Researcher: How does a nanobody grip a site where exposed hydrophobic side chains lie among acidic and basic ones? The target is an OmpA-like domain-containing protein from a Deltaproteobacteria bacterium.

Target sequence: MQKEEAKPAPPPPPPKAAPAPPPTKEKIVLRGVNFDFDKATIRPDAKVILDEAAAILKRNADVKVNVDGYTDSIGTKEYNQKLSERRAAAVADYLGQQGVNRSNLVPRGFGESNPVDSNKTKEGRAKNRRVELIVLGQ

Starting nanobody: QVQLVEYGGGSVQAGGYLRLSCVASGSISSFDFLGWYRQAPGKERELVASIFSSGRIDYADSVKGRFTISRDNAKNTVYLQMNSLKPEDTAVYYCAAIAESDDGYEYWGQGTQVTVSS

Predicted starting complex, target first:
Amino acid sequence: MQKEEAKPAPPPPPPKAAPAPPPTKEKIVLRGVNFDFDKATIRPDAKVILDEAAAILKRNADVKVNVDGYTDSIGTKEYNQKLSERRAAAVADYLGQQGVNRSNLVPRGFGESNPVDSNKTKEGRAKNRRVELIVLGQ
Amino acid sequence: QVQLVEYGGGSVQAGGYLRLSCVASGSISSFDFLGWYRQAPGKERELVASIFSSGRIDYADSVKGRFTISRDNAKNTVYLQMNSLKPEDTAVYYCAAIAESDDGYEYWGQGTQVTVSS
Repeated sequence: MQKEEAKPAPPPPPPKAAPAPPPTKEKIVLRGVNFDFDKATIRPDAKVILDEAAAILKRNADVKVNVDGYTDSIGTKEYNQKLSERRAAAVADYLGQQGVNRSNLVPRGFGESNPVDSNKTKEGRAKNRRVELIVLGQ
Repeated sequence: QVQLVEYGGGSVQAGGYLRLSCVASGSISSFDFLGWYRQAPGKERELVASIFSSGRIDYADSVKGRFTISRDNAKNTVYLQMNSLKPEDTAVYYCAAIAESDDGYEYWGQGTQVTVSS
């Protein structure tokens, strides 16, 4: 037979604060799209996702977006850096063609760094072959 | 099930050359990726040369201009010609094949030792 416990005393009020620290920017992933092995061609399913992102960005014309490209681990690090840059550029170009202000798009390549899944499986490698659209707060 | 076996390793003085062969028990023409990796003691395995199914060939900067990867599909063999060898090229060399467009399996040889002395 369970007994109800008395509620704990409320915590003391916070001390009167110094001025709030300046806001920190946080990473917000607006959208992500995936690529076929060794390709920077934007797949038809990716275009649907990017069209949605373009509509959002056109409504928010002052928002800056990092366009971050990545690869799986297959290939040299030097080649994968260049492939990730090409993926980022392809997405930025596509968004520009859909009406997004290109000065708000910052394409970047990160090669095979920051995997989101295992590079030891086909499915994990497919998830790592990606571009992420990153909105910085403010 | 494809098996890969490396041949051609050995000891050589700096400035010398070696040619490695990787013989497959089955067809290599359907692999999306063929590569030569190396691993020195206490270091991570690194890719030094690769051929993609598109025909694209890439090299690590450390071997560019000195190493040449090639293949002979009729003999199910991948080669690595290593010229102007340096002591830092000393490692166990492995060939690898990846069937990315199929099941994504990675096939690895058991490796062959290359030793380059000063």

Modeller: It has to cover the greasy parts without leaving buried charges unpaired. All structures and binding effects here are predictions, and experiments might disagree. Numbering is sequential along each chain, with no antibody scheme.

Researcher: In the binder's CDR2, S54 grazes target D38, and D58 rests on target Y79. Is S54V with D58N expected to increase affinity?

Modeller: No, a large decrease is expected. The mutant has no reliable pose, so contacts cannot explain the loss, and either substitution could be responsible.

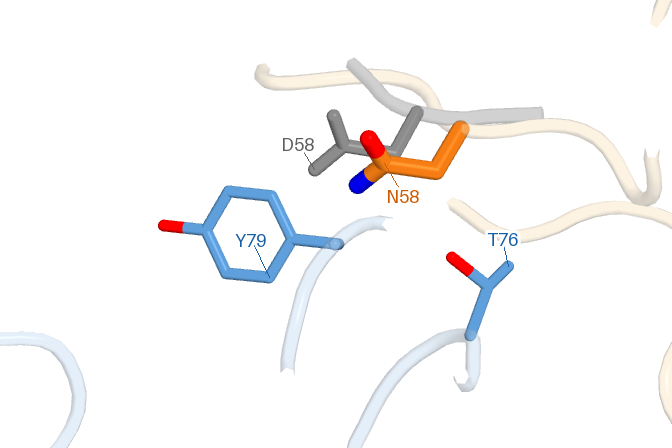
Binder D58N near target T76 and Y79, with the old side chain gray, the new one orange and target residues blue. Each close-up shows one of several predicted models, with close polar atoms joined by dashes; the discussion ignores those that don't recur across predictions.

Researcher: I98 in CDR3 lies against target I74. Does binding go down after I98L?

Modeller: No, predicted binding goes up, and this mutant becomes the baseline, the design to beat. L98 keeps target I74 and reaches F37, which binder F33 now also meets. Leucine branches farther from the backbone, which probably fits this hydrophobic patch better.

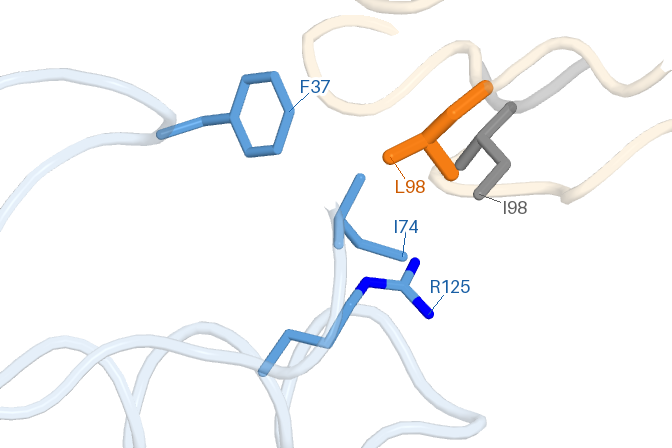
Binder I98L with target F37, I74 and R125.

Researcher: Binder D58 now hydrogen-bonds to target T76 besides touching Y79, and binder L98 spans target F37 and I74. What consequence does D58N with L98K have?

Modeller: Modelled binding becomes much weaker, in a different pose. N58 hydrogen-bonds to target D38 and Y79, while K98 bonds to the backbone of target G75 and forms a salt bridge with E112. These polar links may not repay the lost hydrophobic contact, though neither substitution is isolated.

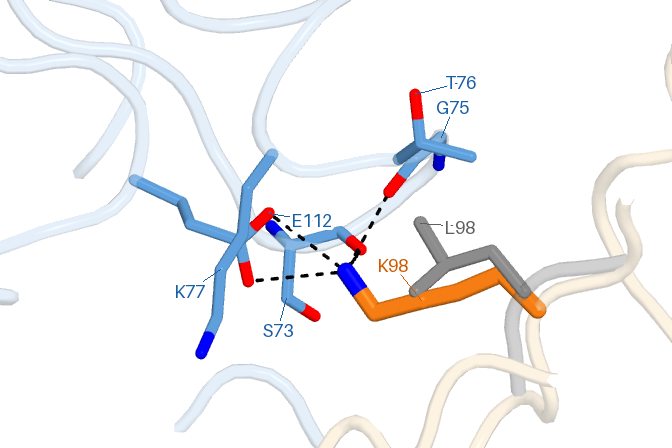
Binder L98K near target G75 and E112, with the old binder superimposed on the new pose.

Researcher: E100 in CDR3 forms salt bridges with target R125 and R129, touches F37, makes a backbone hydrogen bond with K122 and sits near acidic D72. Binder G104 has a backbone hydrogen bond with target R125. Should E100Y with G104E raise affinity?

Modeller: No, a steep fall is expected, and no credible pose emerges. Tyrosine cannot replace the salt bridges, and glutamate may crowd the space at glycine, but both reasons are inferences.

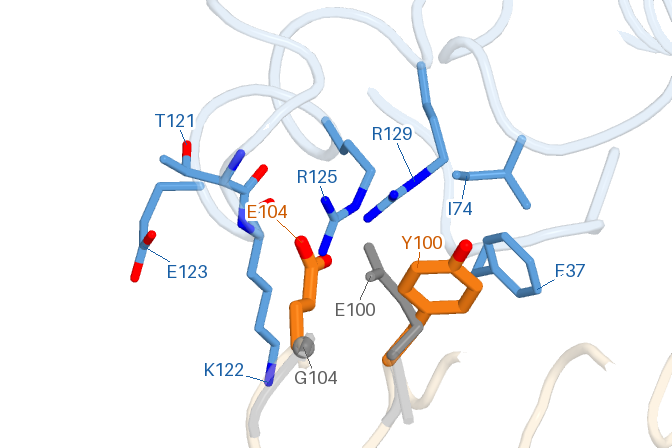
Binder E100Y and G104E overlaid on the earlier pose, near target F37, K122, R125 and R129.

Researcher: D102 in CDR3 makes a backbone hydrogen bond with target K122. Does D102G lower binding?

Modeller: Yes, predicted binding drops. G102 keeps that bond, so the contacts do not explain it. Glycine might loosen the loop.

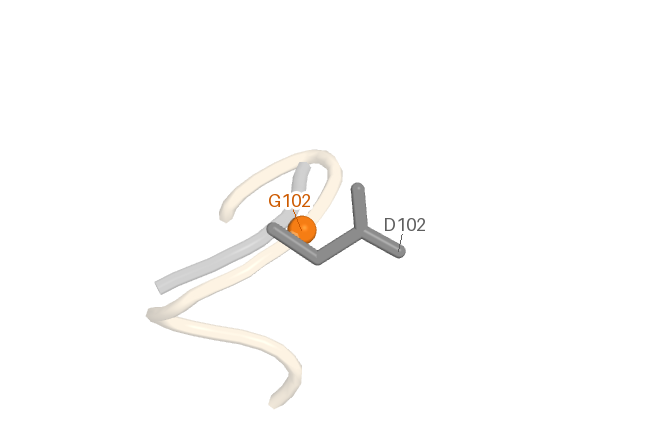
Binder D102G, with no target residue near enough to draw.

Researcher: Binder F33, in CDR1, and L98 both lean on target F37 and I74. What does F33L with L98N do?

Modeller: Computed binding becomes far weaker, without a dependable pose. Shrinking one side chain and making the other polar plausibly uncovers the hydrophobic patch.

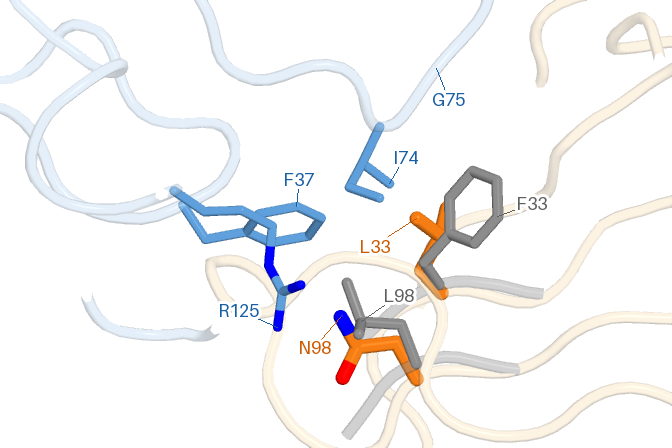
Binder F33L and L98N overlaid on the earlier pose, near target F37 and I74.

Researcher: Binder E100 pairs with target R125 and R129, while D103 in the same loop only brushes target K122. Is E100D with D103H expected to improve affinity?

Modeller: No, a large decrease is expected, and the mutant cannot be placed with confidence. Aspartate keeps the charge but may be too short for both arginines. The histidine could also contribute.

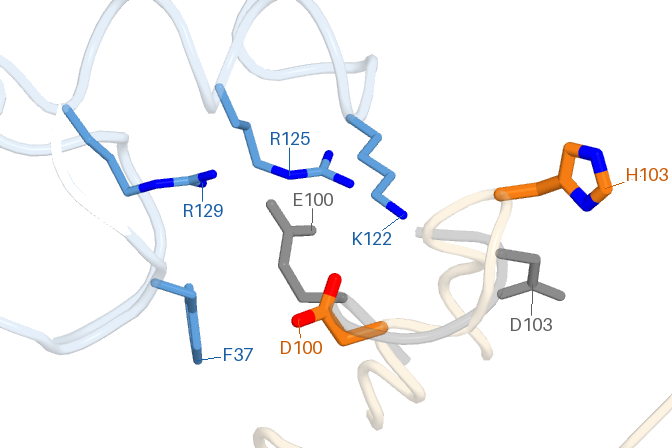
Binder E100D and D103H overlaid on the earlier pose, near target K122, R125 and R129.

Researcher: Does binding fall when D103H comes with L98R, replacing the leucine on target F37 and I74?

Modeller: Yes, predicted binding falls sharply, again with no trustworthy pose. Arginine would bring positive charge to a hydrophobic patch near target R125 and R129. However, D103H appears in both this mutant and the previous one, so I cannot blame L98R alone.

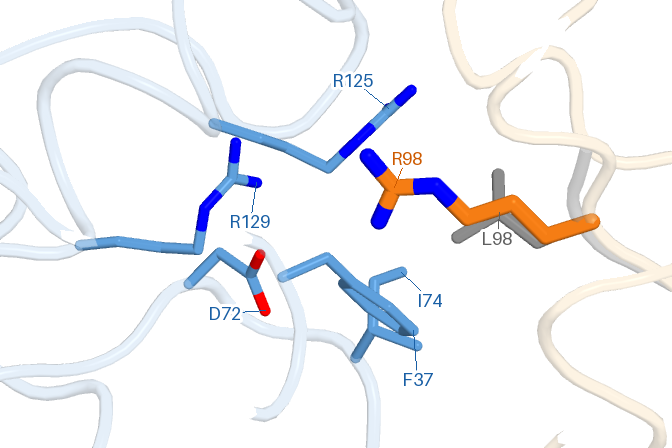
Binder L98R overlaid on the earlier pose, near target F37, I74, R125 and R129.

Researcher: F52 in CDR2 nestles against target F37, D38 and Y79. What follows from F52L?

Modeller: Modelled binding becomes much weaker. The pose shifts, L52 only skims target D38 and Y79, and binder F33 loses target F37. This single substitution suggests that the broad ring helps seat the interface.

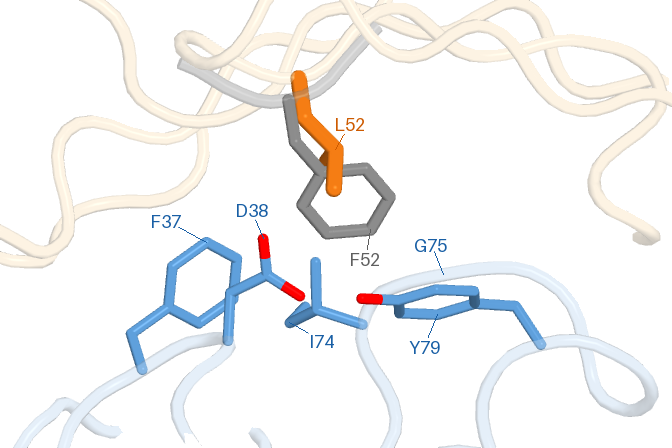
Binder F52L with target F37, D38 and Y79.

Researcher: In CDR3, D102 has its backbone bond with target K122, and E106 now just grazes target I74. Is D102G with E106M expected to increase affinity?

Modeller: Yes, an increase is expected, and both join I98L in the baseline. G102 only brushes target K122, as M106 does target I74. Binder K64 gains a salt bridge with target E78, while binder F33 loses target F37 and binder F52 loses target Y79. Since D102G alone is unfavorable, E106M probably supplies the gain, perhaps by removing a charge beside a hydrophobic surface. The contacts hardly settle it.

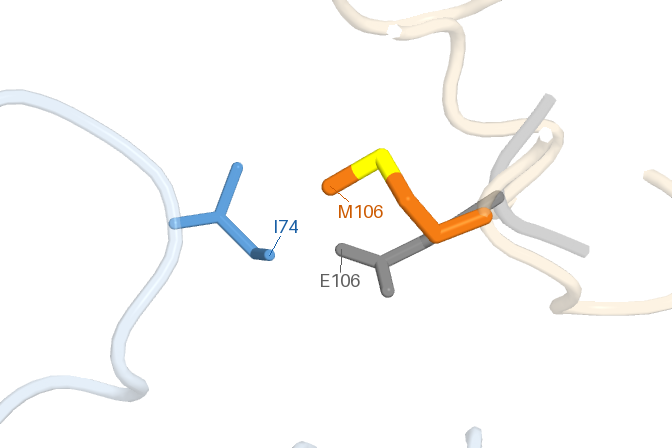
Binder E106M beside target I74.

Researcher: Y59 in CDR2 lightly touches target T76, and binder G104 has its backbone bond with target R125. Does binding decline with Y59G and G104T?

Modeller: Yes, a large decline is predicted. G59 still grazes target T76, but T104 loses the bond with target R125. Binder F52 and D58 regain target Y79 and T76 respectively, while binder R56 loses its hydrogen bond to target Y79 and binder K64 its salt bridge. Threonine may distort CDR3, or losing tyrosine may leave CDR2 less supported.

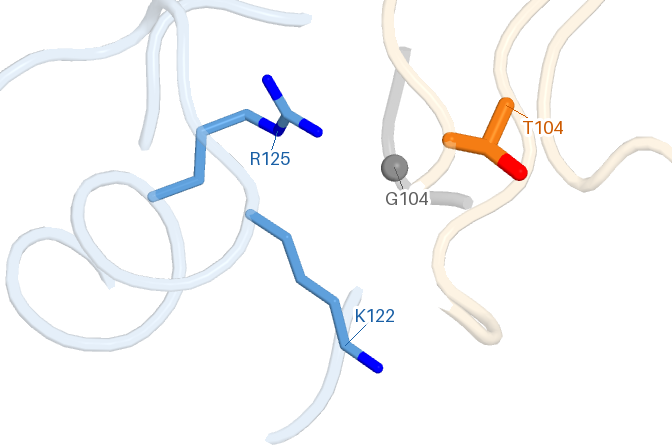
Binder G104T with target K122 and R125.

Researcher: In the baseline, binder F52 contacts target F37 and D38, and binder G104 bonds to target R125. What is the effect of F52Y with G104E?

Modeller: Predicted binding becomes far weaker. Y52 keeps those contacts and adds target Y79. E104 keeps the backbone bond and meets target K122, but approaches acidic E123. Binder F33 and D58 regain contacts, yet binder R56 nears target R86 and binder K64 loses its salt bridge. Repulsion between like charges may outweigh the added packing, though the new hydroxyl could also be costly.

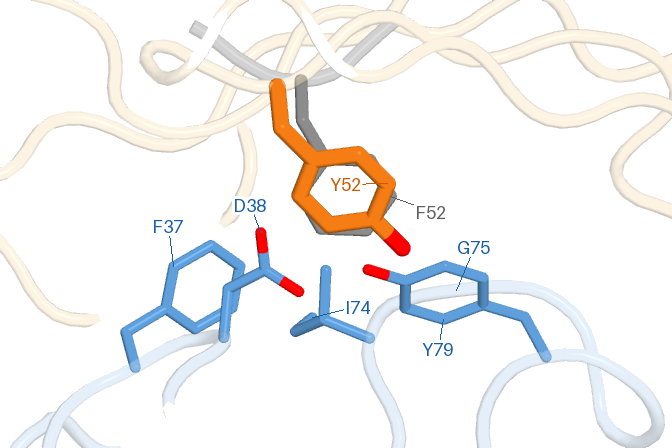
Binder F52Y with target F37, D38 and Y79.

Researcher: Binder D58 rests on target Y79, and S101 in CDR3 skims target K122. Should D58R with S101D strengthen binding?

Modeller: No, a decrease is expected, although both new residues keep those contacts. Binder F52 regains target Y79 and binder E100 moves clear of target D72, but binder R56 loses its hydrogen bond to target Y79 and approaches R86. Extra positive charge in CDR2 may be unwelcome, though S101D could share the blame.

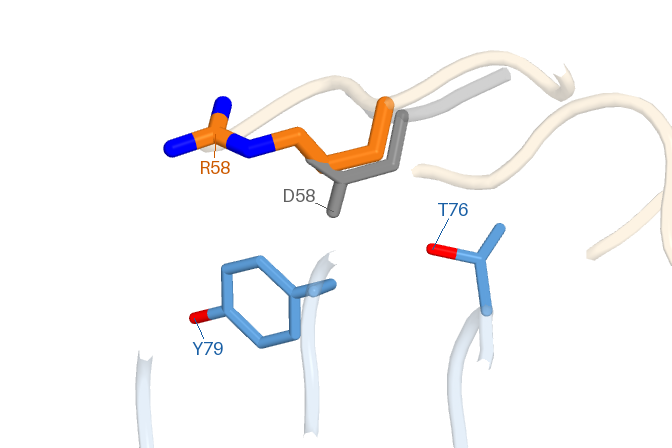
Binder D58R with target T76 and Y79.

Researcher: R56 in CDR2 forms a salt bridge with target D38, and both touches and hydrogen-bonds to Y79. Y105 in CDR3 has no lasting target contact. Does binding go down after R56V with Y105E?

Modeller: No, predicted binding goes up, and both enter the baseline. V56 lies against target Y79, while E105 finds no steady partner. Binder F33, F52 and D58 regain target F37, Y79 and T76 respectively, although binder K64 loses its salt bridge. Compact valine may let its neighbors settle closer, but its effect cannot be separated from that of Y105E.

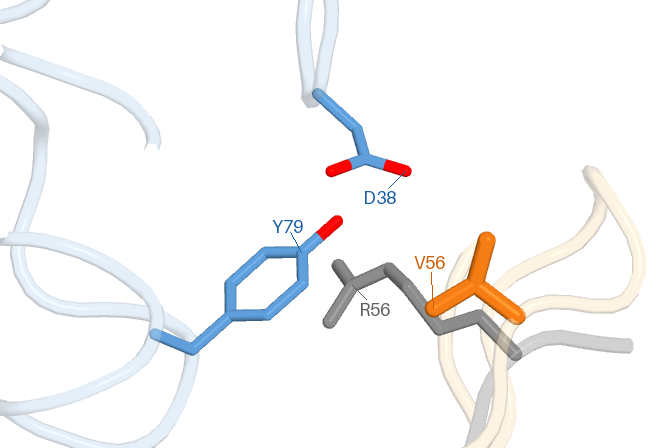
Binder R56V with target D38 and Y79.

Researcher: Neither F31 in CDR1 nor A99 in CDR3 consistently touches the target. What consequence does F31I with A99N have?

Modeller: Essentially none is predicted, so the baseline stays. Neither new residue makes a stable contact, which probably explains the indifference.

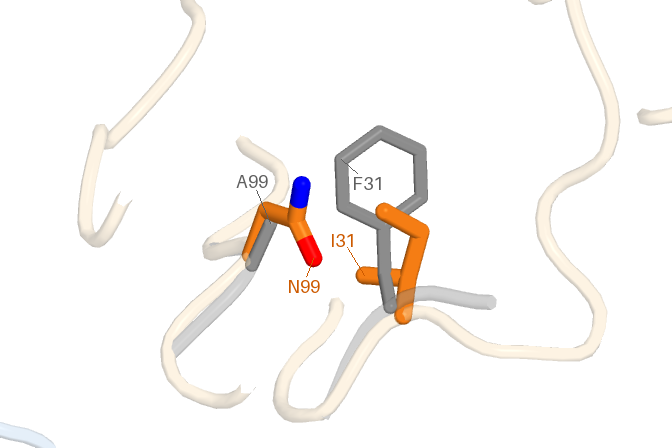
Binder F31I and A99N, with no target residue near enough to draw.

Researcher: Which design comes out best?

Modeller: The one carrying R56V, I98L, D102G, Y105E and E106M. Its predicted binding is far better than that of the starting nanobody, and its interface is modelled with confidence.

Final sequence: QVQLVEYGGGSVQAGGYLRLSCVASGSISSFDFLGWYRQAPGKERELVASIFSSGVIDYADSVKGRFTISRDNAKNTVYLQMNSLKPEDTAVYYCAALAESGDGEMYWGQGTQVTVSS

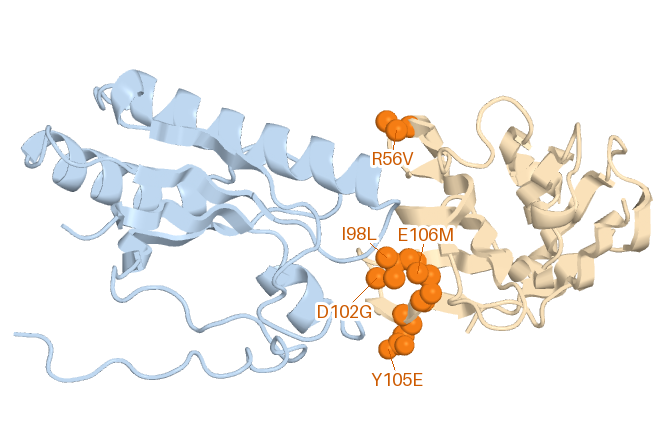
The final complex, with the target pale blue, the binder pale orange and side chains that differ from the start as orange spheres.

Researcher: So what does this target want from a binder?

Modeller: The predictions favor hydrophobic cover for target F37 and I74 from binder F33 and L98, with binder F52 spanning target F37, D38 and Y79. Single substitutions support leucine over isoleucine at 98 and phenylalanine over leucine at 52.

The remaining preferences rest on paired substitutions and are less certain. In the binder, the predictions favor glutamate at 100 to reach target R125 and R129, glycine at 104, and aspartate at 58 beside target T76 and Y79. Valine at 56 and methionine at 106 accompany gains. They argue against charged or polar residues at 98, shrinking F52, shortening or neutralizing E100, and adding a side chain at 104.